# Shaping a nanobody against Listeria prophage P1 protein 11

The starting design is a nanobody that sits against a mostly helical face of prophage P1 protein 11, a phage transcription regulator from Listeria.

Target: MNDHELIFERLYFLLRERNLTMNRLATLSGLRQSTLSSLEARPTGVPKADTIRLICQALEISVHEFLDFPPYNEVER

Starting binder: EVQLVESGGGLVQPGGSLRLSCAASGRTVSILEMGWYRQAPGKGRELVAGIGPATGLKGYADSVKGRFTISRDNAKNTLYLQMNSLRPEDTAVYYCAFRKFGGFSDDPDDYAYWGQGTLVTVSS

Predicted structure:
Amino acid sequence: MNDHELIFERLYFLLRERNLTMNRLATLSGLRQSTLSSLEARPTGVPKADTIRLICQALEISVHEFLDFPPYNEVER
Amino acid sequence: EVQLVESGGGLVQPGGSLRLSCAASGRTVSILEMGWYRQAPGKGRELVAGIGPATGLKGYADSVKGRFTISRDNAKNTLYLQMNSLRPEDTAVYYCAFRKFGGFSDDPDDYAYWGQGTLVTVSS
């Protein structure tokens, strides 16, 4: 598995908890819908830190909380 | 393409348990979520439980929390739903679905592979 899968699975999980669509997230975060759709569609697409910050602001969570799952919340040996 | 085959449905008394299995075959690239849905007579399909294949994150509908458990066997490419403390309102056809990446759609039917369904009937 790769960061694209990890990040977008986390994102969709959080959207479902909030009854939000990806289109609504784009609106709330001020991101272009094409930016989010391109990142999701590319197998290596990973949002940059500023994109993650805007997403988290729209979801009303910290970047820390967004990444609080394995492997991002641990140090691999 | 992915092919999904559900099994394990049947007739059970209230309070009983069933375990559903969903065997996946074919190419399973770019799967965003593996999930169980159900459809009661005269109603639309609703999500029961889902699991992220990369993260292992699990989500449940409020109506089944604490009673149902989703799991998977990565090596066998099989998804499970353990259903405990079954109630008559759990009666439905249960579907396995794998939602794909590559869409900006809110409708999982547009971007999901579906199984044929397995009937669960909870009746005294």
């Amino acid at each position: 598995m790769n960061d694209h899968e990890l990040i977008f699975e986390r994102l969709y999980f959080l959207l479902r908890e909030r009854n939000l669509t990806m289109n609504r997230l784009a609106t709330l975060s001020g991101l272009r819908q094409s930016t989010l759709s391109s990142l999701e569609a590319r197998p290596t697409g990973v949002p940059k830190a500023d994109t993650i910050r805007l997403i988290c602001q729209a979801l009303e969570i910290s970047v820390h909380e967004f990444l609080d799952f394995p492997p991002y919340n641990e140090v691999e040996r | 393409e992915v092919q999904l085959v559900e099994s394990g449905g049947g007739l059970v008394q209230p309070g009983g348990s069933l375990r559903l299995s969903c065997a996946a075959s074919g190419r399973t690239v770019s799967i965003l979520e593996m999930g169980w849905y159900r459809q009661a007579p005269g109603k639309g399909r609703e999500l029961v439980a889902g699991i992220g294949p990369a993260t292992g994150l699990k989500g449940y509908a409020d109506s089944v929390k604490g009673r149902f458990t989703i799991s998977r066997d990565n090596a066998k490419n099989t998804l499970y739903l353990q259903m405990n403390s079954l109630r008559p309102e759990d009666t439905a056809v249960y579907y396995c679905a794998f939602r794909k990446f590559g869409g900006f759609s809110d409708d999982p039917d547009d971007y999901a592979y579906w199984g044929q369904g397995t009937l669960v009937t909870v009746s005294s």

Numbering is sequential along each chain and follows no antibody scheme. The binder's CDR1 meets target E9, Y12 and R16, CDR2 lies across target E9 and F13, and CDR3 reaches target E5, M22 and E40. All structures and changes in binding here are predictions, not measurements.

## Trial 1: L32N

Q: Binder L32 in CDR1 rests against target E9 and Y12. Does L32N improve on the starting design?

A: No, predicted binding declines, and the start remains the running best. No reliable pose emerges, but a polar amide may cover the target's tyrosine ring less well than leucine.

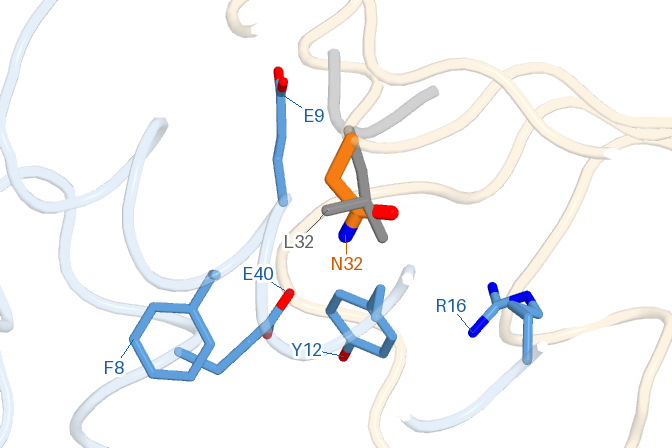
L32N near target E9 and Y12, with the old side chain gray, the new one orange and target residues blue. Throughout, dashed lines are the polar contacts of just the one model drawn; the text goes by what most predictions agree on, which may be fewer bonds.

## Trial 2: G103Q

Q: Binder G103 in CDR3 grazes target E40. Is the G103Q variant predicted to bind more strongly?

A: No, it appears comparable and is not kept. The glutamine finds no lasting partner, which probably explains why.

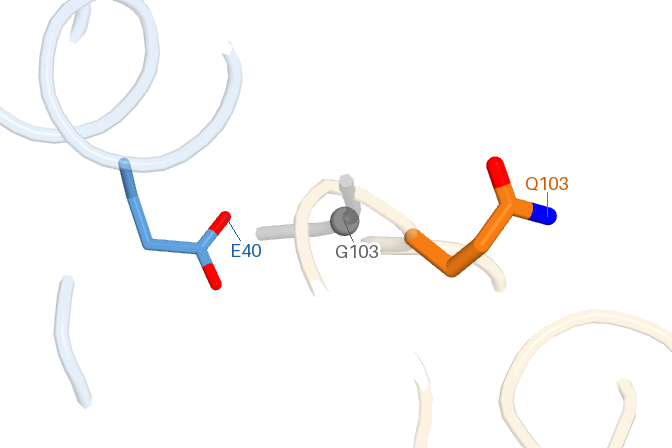
G103Q beside target E40.

## Trial 3: T55S and F104G

Q: Binder T55 in CDR2 hydrogen-bonds to target E9 and touches L6 and F69, while binder F104 in CDR3 meets target M22 and S37. Is it true that T55S with F104G binds more poorly?

A: No, predicted binding is comparable, and the running best stands. Serine keeps the hydrogen bonds, and glycine only brushes target S37 and E40. The lost packing seems dispensable, or is offset as binder L57 reaches target F69.

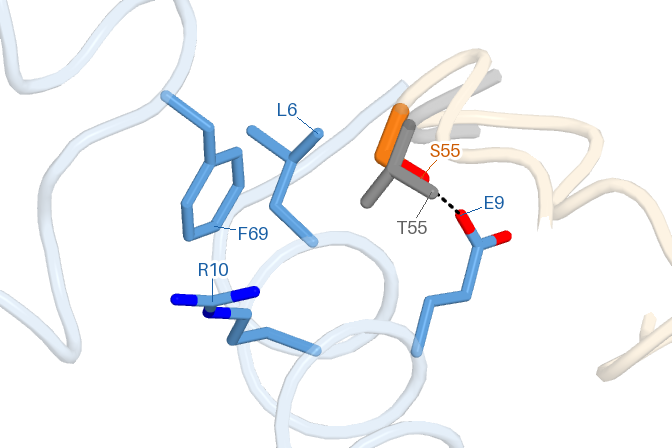
T55S among target L6, E9, R10 and F69.

## Trial 4: L32N, P53Y and T55R

Q: Binder L32, P53 and T55 all touch target E9. Do L32N, P53Y and T55R make the binder stick better?

A: No, they make predicted binding far worse, with no dependable pose, and are dropped. L32N already hurts alone, and the bulky CDR2 replacements may also disrupt the hydrogen bonds to E9.

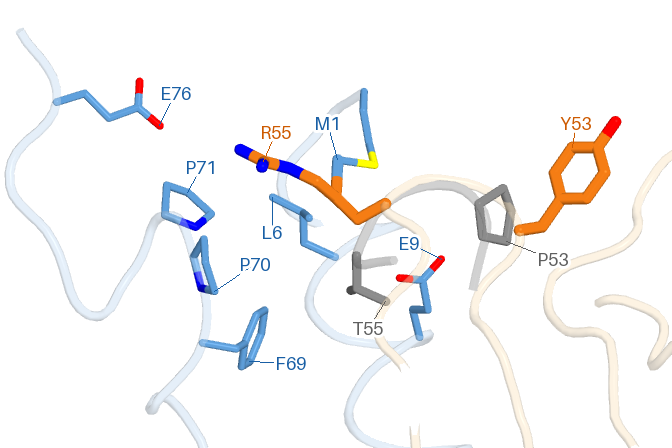
T55R and P53Y near target M1, L6, E9 and F69.

## Trial 5: L32G and G102F

Q: Binder L32 covers target E9 and Y12, and the backbone of binder G102 hydrogen-bonds to target E40. Does L32G with G102F improve on the running best?

A: No, predicted binding declines sharply, and the pair is discarded. The pose is uncertain, but glycine removes a hydrophobic side chain, and phenylalanine may strain the CDR3 turn.

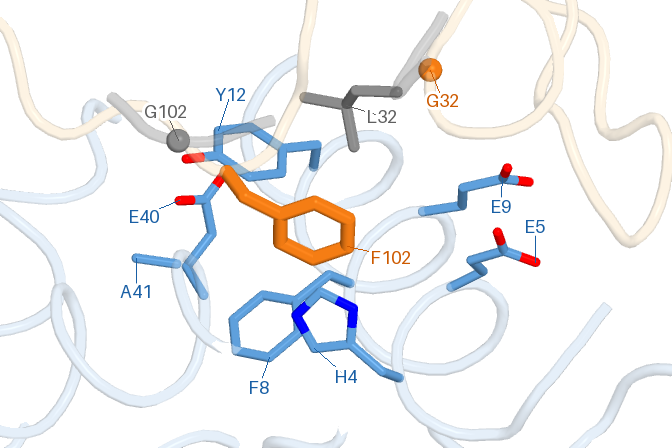
L32G and G102F laid onto the earlier design's pose, near target E9, Y12 and E40.

## Trial 6: F101L

Q: Binder F101 in CDR3 nestles among target H4, E5, F8 and E40. Is the F101L variant predicted to bind more strongly?

A: No, it appears to bind more weakly, so F101 stays. The variant has no trustworthy placement, though leucine may be too short to span this patch.

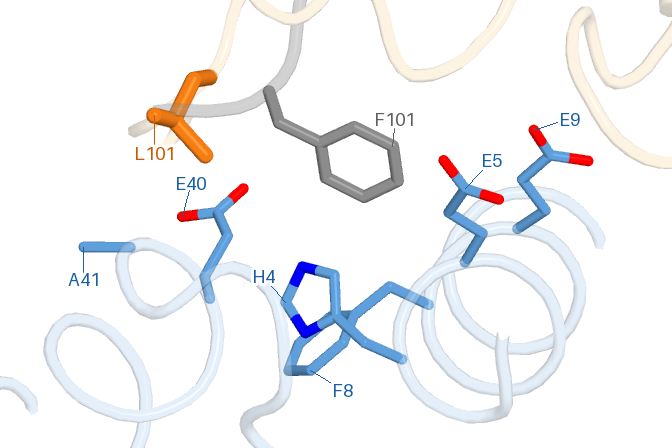
F101L among target H4, E5, F8 and E40.

## Trial 7: I31F, L57F and G103P

Q: Binder I31 skims target E9, binder L57 lies on target R10 and F13, and binder G103 grazes target E40. Does combining I31F, L57F and G103P weaken binding?

A: Yes, predicted binding is far weaker, and none is kept. Crowding or a stiffened loop could be responsible, but there is no settled pose to show it.

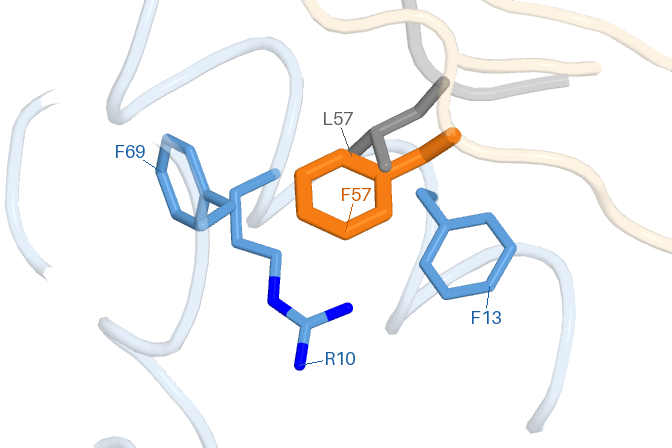
L57F beside target R10, F13 and F69.

## Trial 8: S30N and G59Q

Q: Binder S30 in CDR1 has no stable contact, and binder G59 in CDR2 just reaches target F13. Do S30N and G59Q make the binder stick better?

A: Yes, they improve predicted binding, and both enter the running best. Q59 lies against target F13 and R16 and hydrogen-bonds to the F13 backbone. N30 stays unengaged, so glutamine is the likelier contributor, although neither is tested alone.

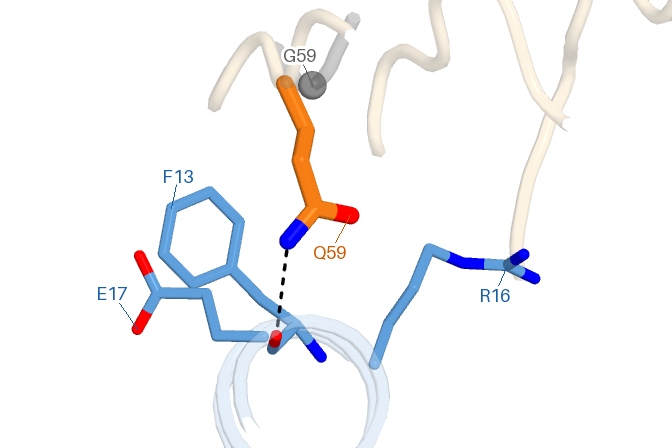
G59Q beside target F13, R16 and E17.

## Trial 9: G52F

Q: Binder G52 in CDR2 makes only glancing contact with target E9. Does G52F improve on the running best?

A: Yes, predicted binding improves greatly, and G52F is carried forward. The ring settles against target E9, Y12 and F13, probably filling a gap beside the two aromatic side chains. Binder Q59 gains a hydrogen bond to target R16 as binder Y37 loses one, and binder F101 loses its packing against target F8 and E40.

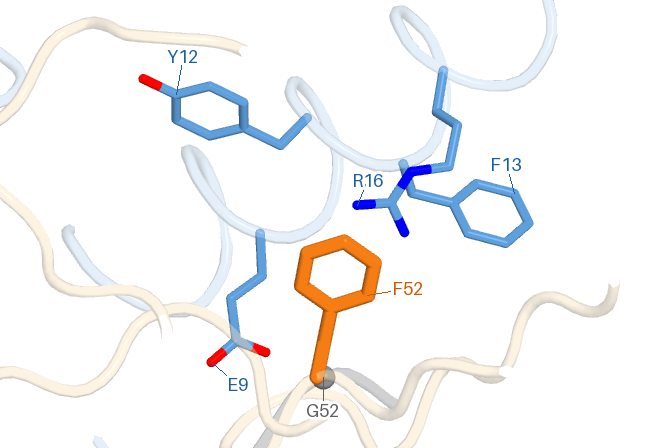
G52F among target E9, Y12, F13 and R16.

## Trial 10: T55S

Q: Binder T55 still hydrogen-bonds to target E9 and touches L6 and F69. Is T55S alone predicted to strengthen binding?

A: No, it appears comparable and is not adopted. Serine retains the E9 bonds and the F69 contact, suggesting that threonine's methyl group adds little.

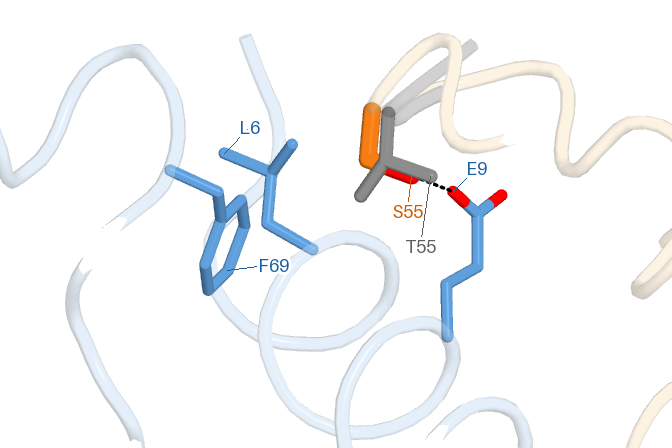
T55S near target L6, E9 and F69.

## Trial 11: L32A and F101Y

Q: Binder L32 contacts target E9 and Y12, and binder F101 now leans on target E5. Is it true that L32A with F101Y binds more poorly?

A: Yes, predicted binding falls, and the pair is set aside. Tyrosine reaches target E5, Y12 and E40, while alanine keeps only Y12. Lost leucine packing may outweigh the new contacts, but the two effects cannot be separated.

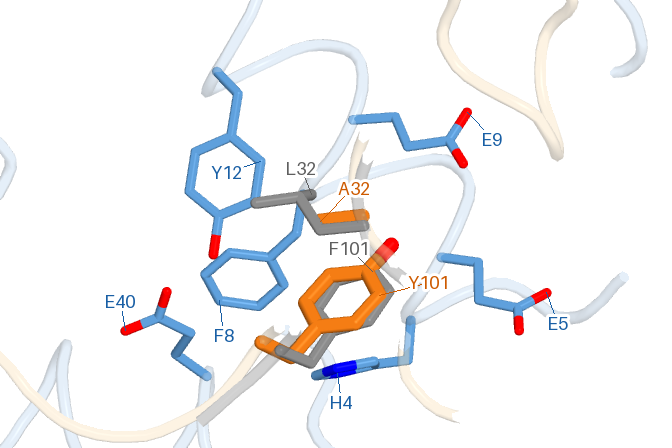
F101Y and L32A near target E5, E9, Y12 and E40.

## Trial 12: F101H

Q: Binder F101 rests on target E5. Does F101H make the binder stick better?

A: No, it makes predicted binding worse and is dropped. Histidine merely brushes target H4, F8 and E40. Like leucine, it may lack the reach this position needs.

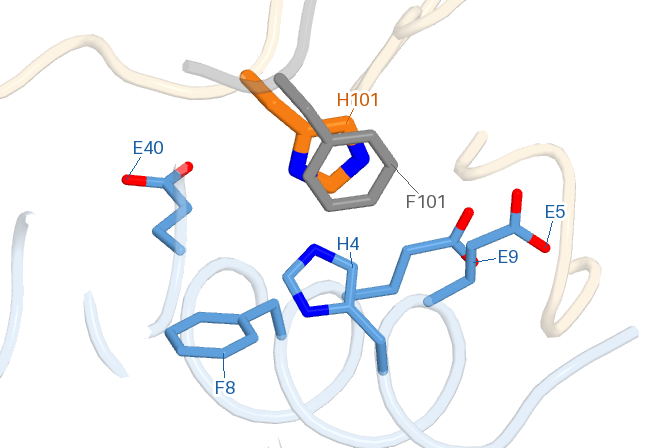
F101H near target H4, E5, F8 and E40.

## Trial 13: L32E, P53G and G102D

Q: Binder L32 meets target E9 and Y12, binder P53 now grazes E9, and binder G102 bonds through its backbone to target E40. Do L32E, P53G and G102D improve on the running best?

A: No, predicted binding declines steeply, and all are rejected. No convincing pose forms. The target's glutamates plausibly repel the added carboxylates, and losing proline may loosen CDR2.

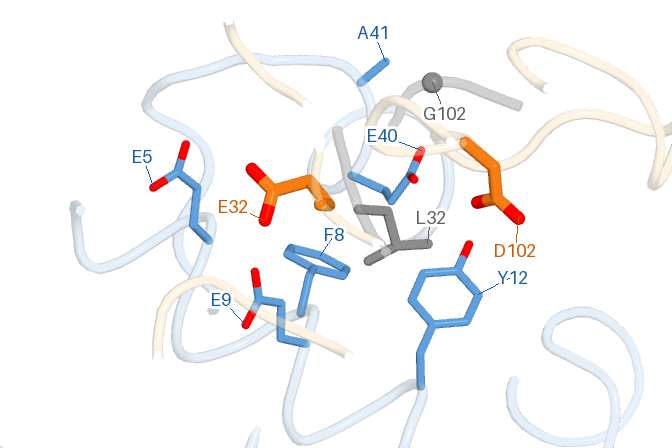
G102D and L32E laid onto the earlier design's pose, near target E5, E9, Y12 and E40.

## Trial 14: T55S, F101R and S105G

Q: Binder T55 bonds to target E9, binder F101 touches target E5, and binder S105 in CDR3 has no regular partner. Is the variant with T55S, F101R and S105G predicted to bind more strongly?

A: Yes, it appears to, and it becomes the running best. R101 lies along target E5 and E9 and forms a salt bridge with E9, to which S55 stays bonded. G105 makes a backbone hydrogen bond to target Y12, and the backbone bond to target E40 passes from binder G102 to F104. Since T55S alone changes little, the gain probably comes from matching the acidic patch, reshaping CDR3, or both.

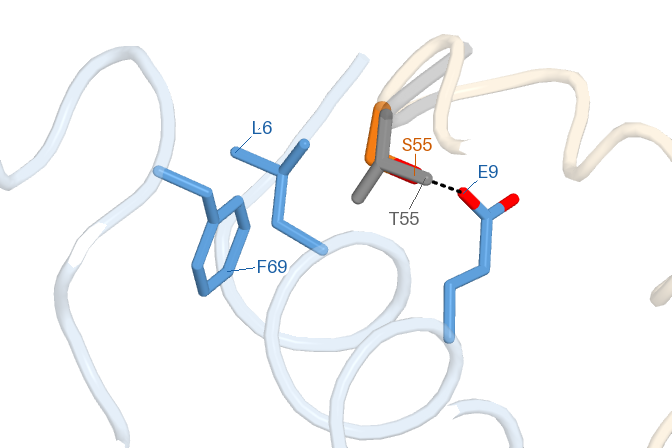
T55S beside target L6, E9 and F69.

## Trial 15: L32V, F52V and G103N

Q: Binder L32 and F52 press on target E9 and Y12, F52 also meets target F13, and binder G103 skims target E40. Does combining L32V, F52V and G103N weaken binding?

A: Yes, predicted binding is far poorer, and the running best stands. The pose is unresolved, but the short valines probably leave the target's aromatic patch poorly covered.

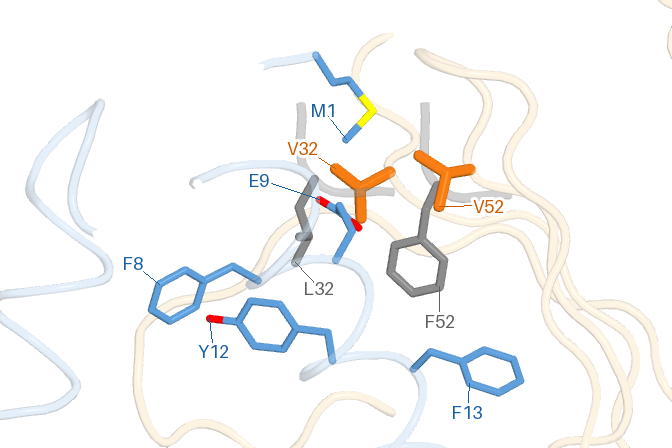
F52V and L32V near target E9, Y12 and F13.

## Trial 16: E33D

Q: Binder E33 in CDR1 forms a salt bridge with target R16. Does E33D make the binder stick better?

A: No, predicted binding stays roughly where it was, so E33 remains. Aspartate preserves the bridge, which may be what counts. Binder R99 gains packing against target R16, while binder L32 and R101 lose theirs against target E9, and R101 also against target E5.

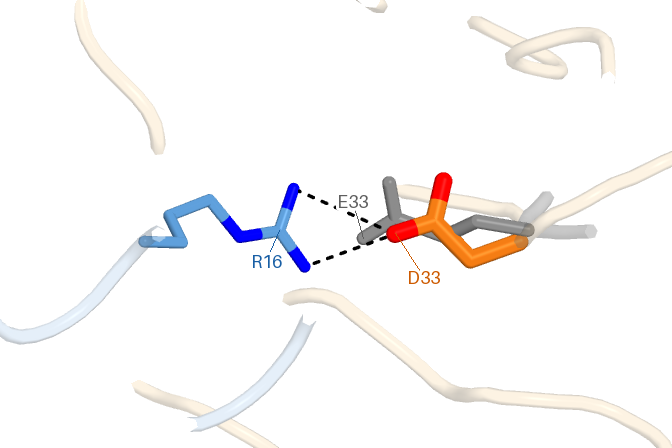
E33D beside target R16.

## Trial 17: T28I

Q: Binder T28 in CDR1 makes no consistent target contact. Does T28I improve on the running best?

A: No, predicted binding is on a par, and the replacement is not kept. Isoleucine also stays unengaged, apparently too far away to matter.

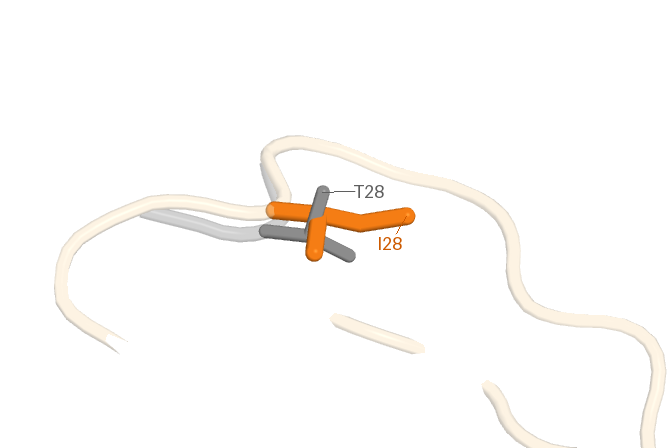
T28I, with no target residue close enough to be drawn.

## The resulting design and what the target wants

The overall best comes from trial 14 and carries S30N, G52F, T55S, G59Q, F101R and S105G. It is predicted to bind far better than the start, with a confidently modelled interface.

Final binder: EVQLVESGGGLVQPGGSLRLSCAASGRTVNILEMGWYRQAPGKGRELVAGIFPASGLKQYADSVKGRFTISRDNAKNTLYLQMNSLRPEDTAVYYCAFRKRGGFGDDPDDYAYWGQGTLVTVSS

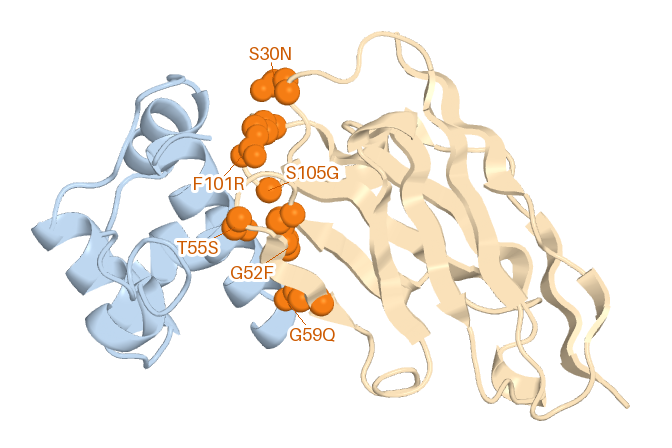
The final complex, with the target pale blue, the binder pale orange and side chains that differ from the start as orange spheres.

The predictions favor hydrophobic cover for the target helix bearing E9, Y12 and F13. Phenylalanine at binder position 52 gives the clearest gain, with leucines at 32 and 57 covering the same helix. Every variant that replaces L32 fares worse, though only L32N is tested alone.

Around this core, they favor polar partners: serine or threonine at binder 55 for target E9, an acid at 33 for target R16, and glutamine at 59 for the backbone of target F13. Arginine at 101 and glycine at 105, tested together, suit the target's acidic patch and nearby Y12.

They argue against small side chains at binder 32 and 52, and against leucine or histidine at 101. Acids facing target E9 or E40 and added bulk at binder 53 and 55 also look unfavorable, though that evidence comes only from combined replacements.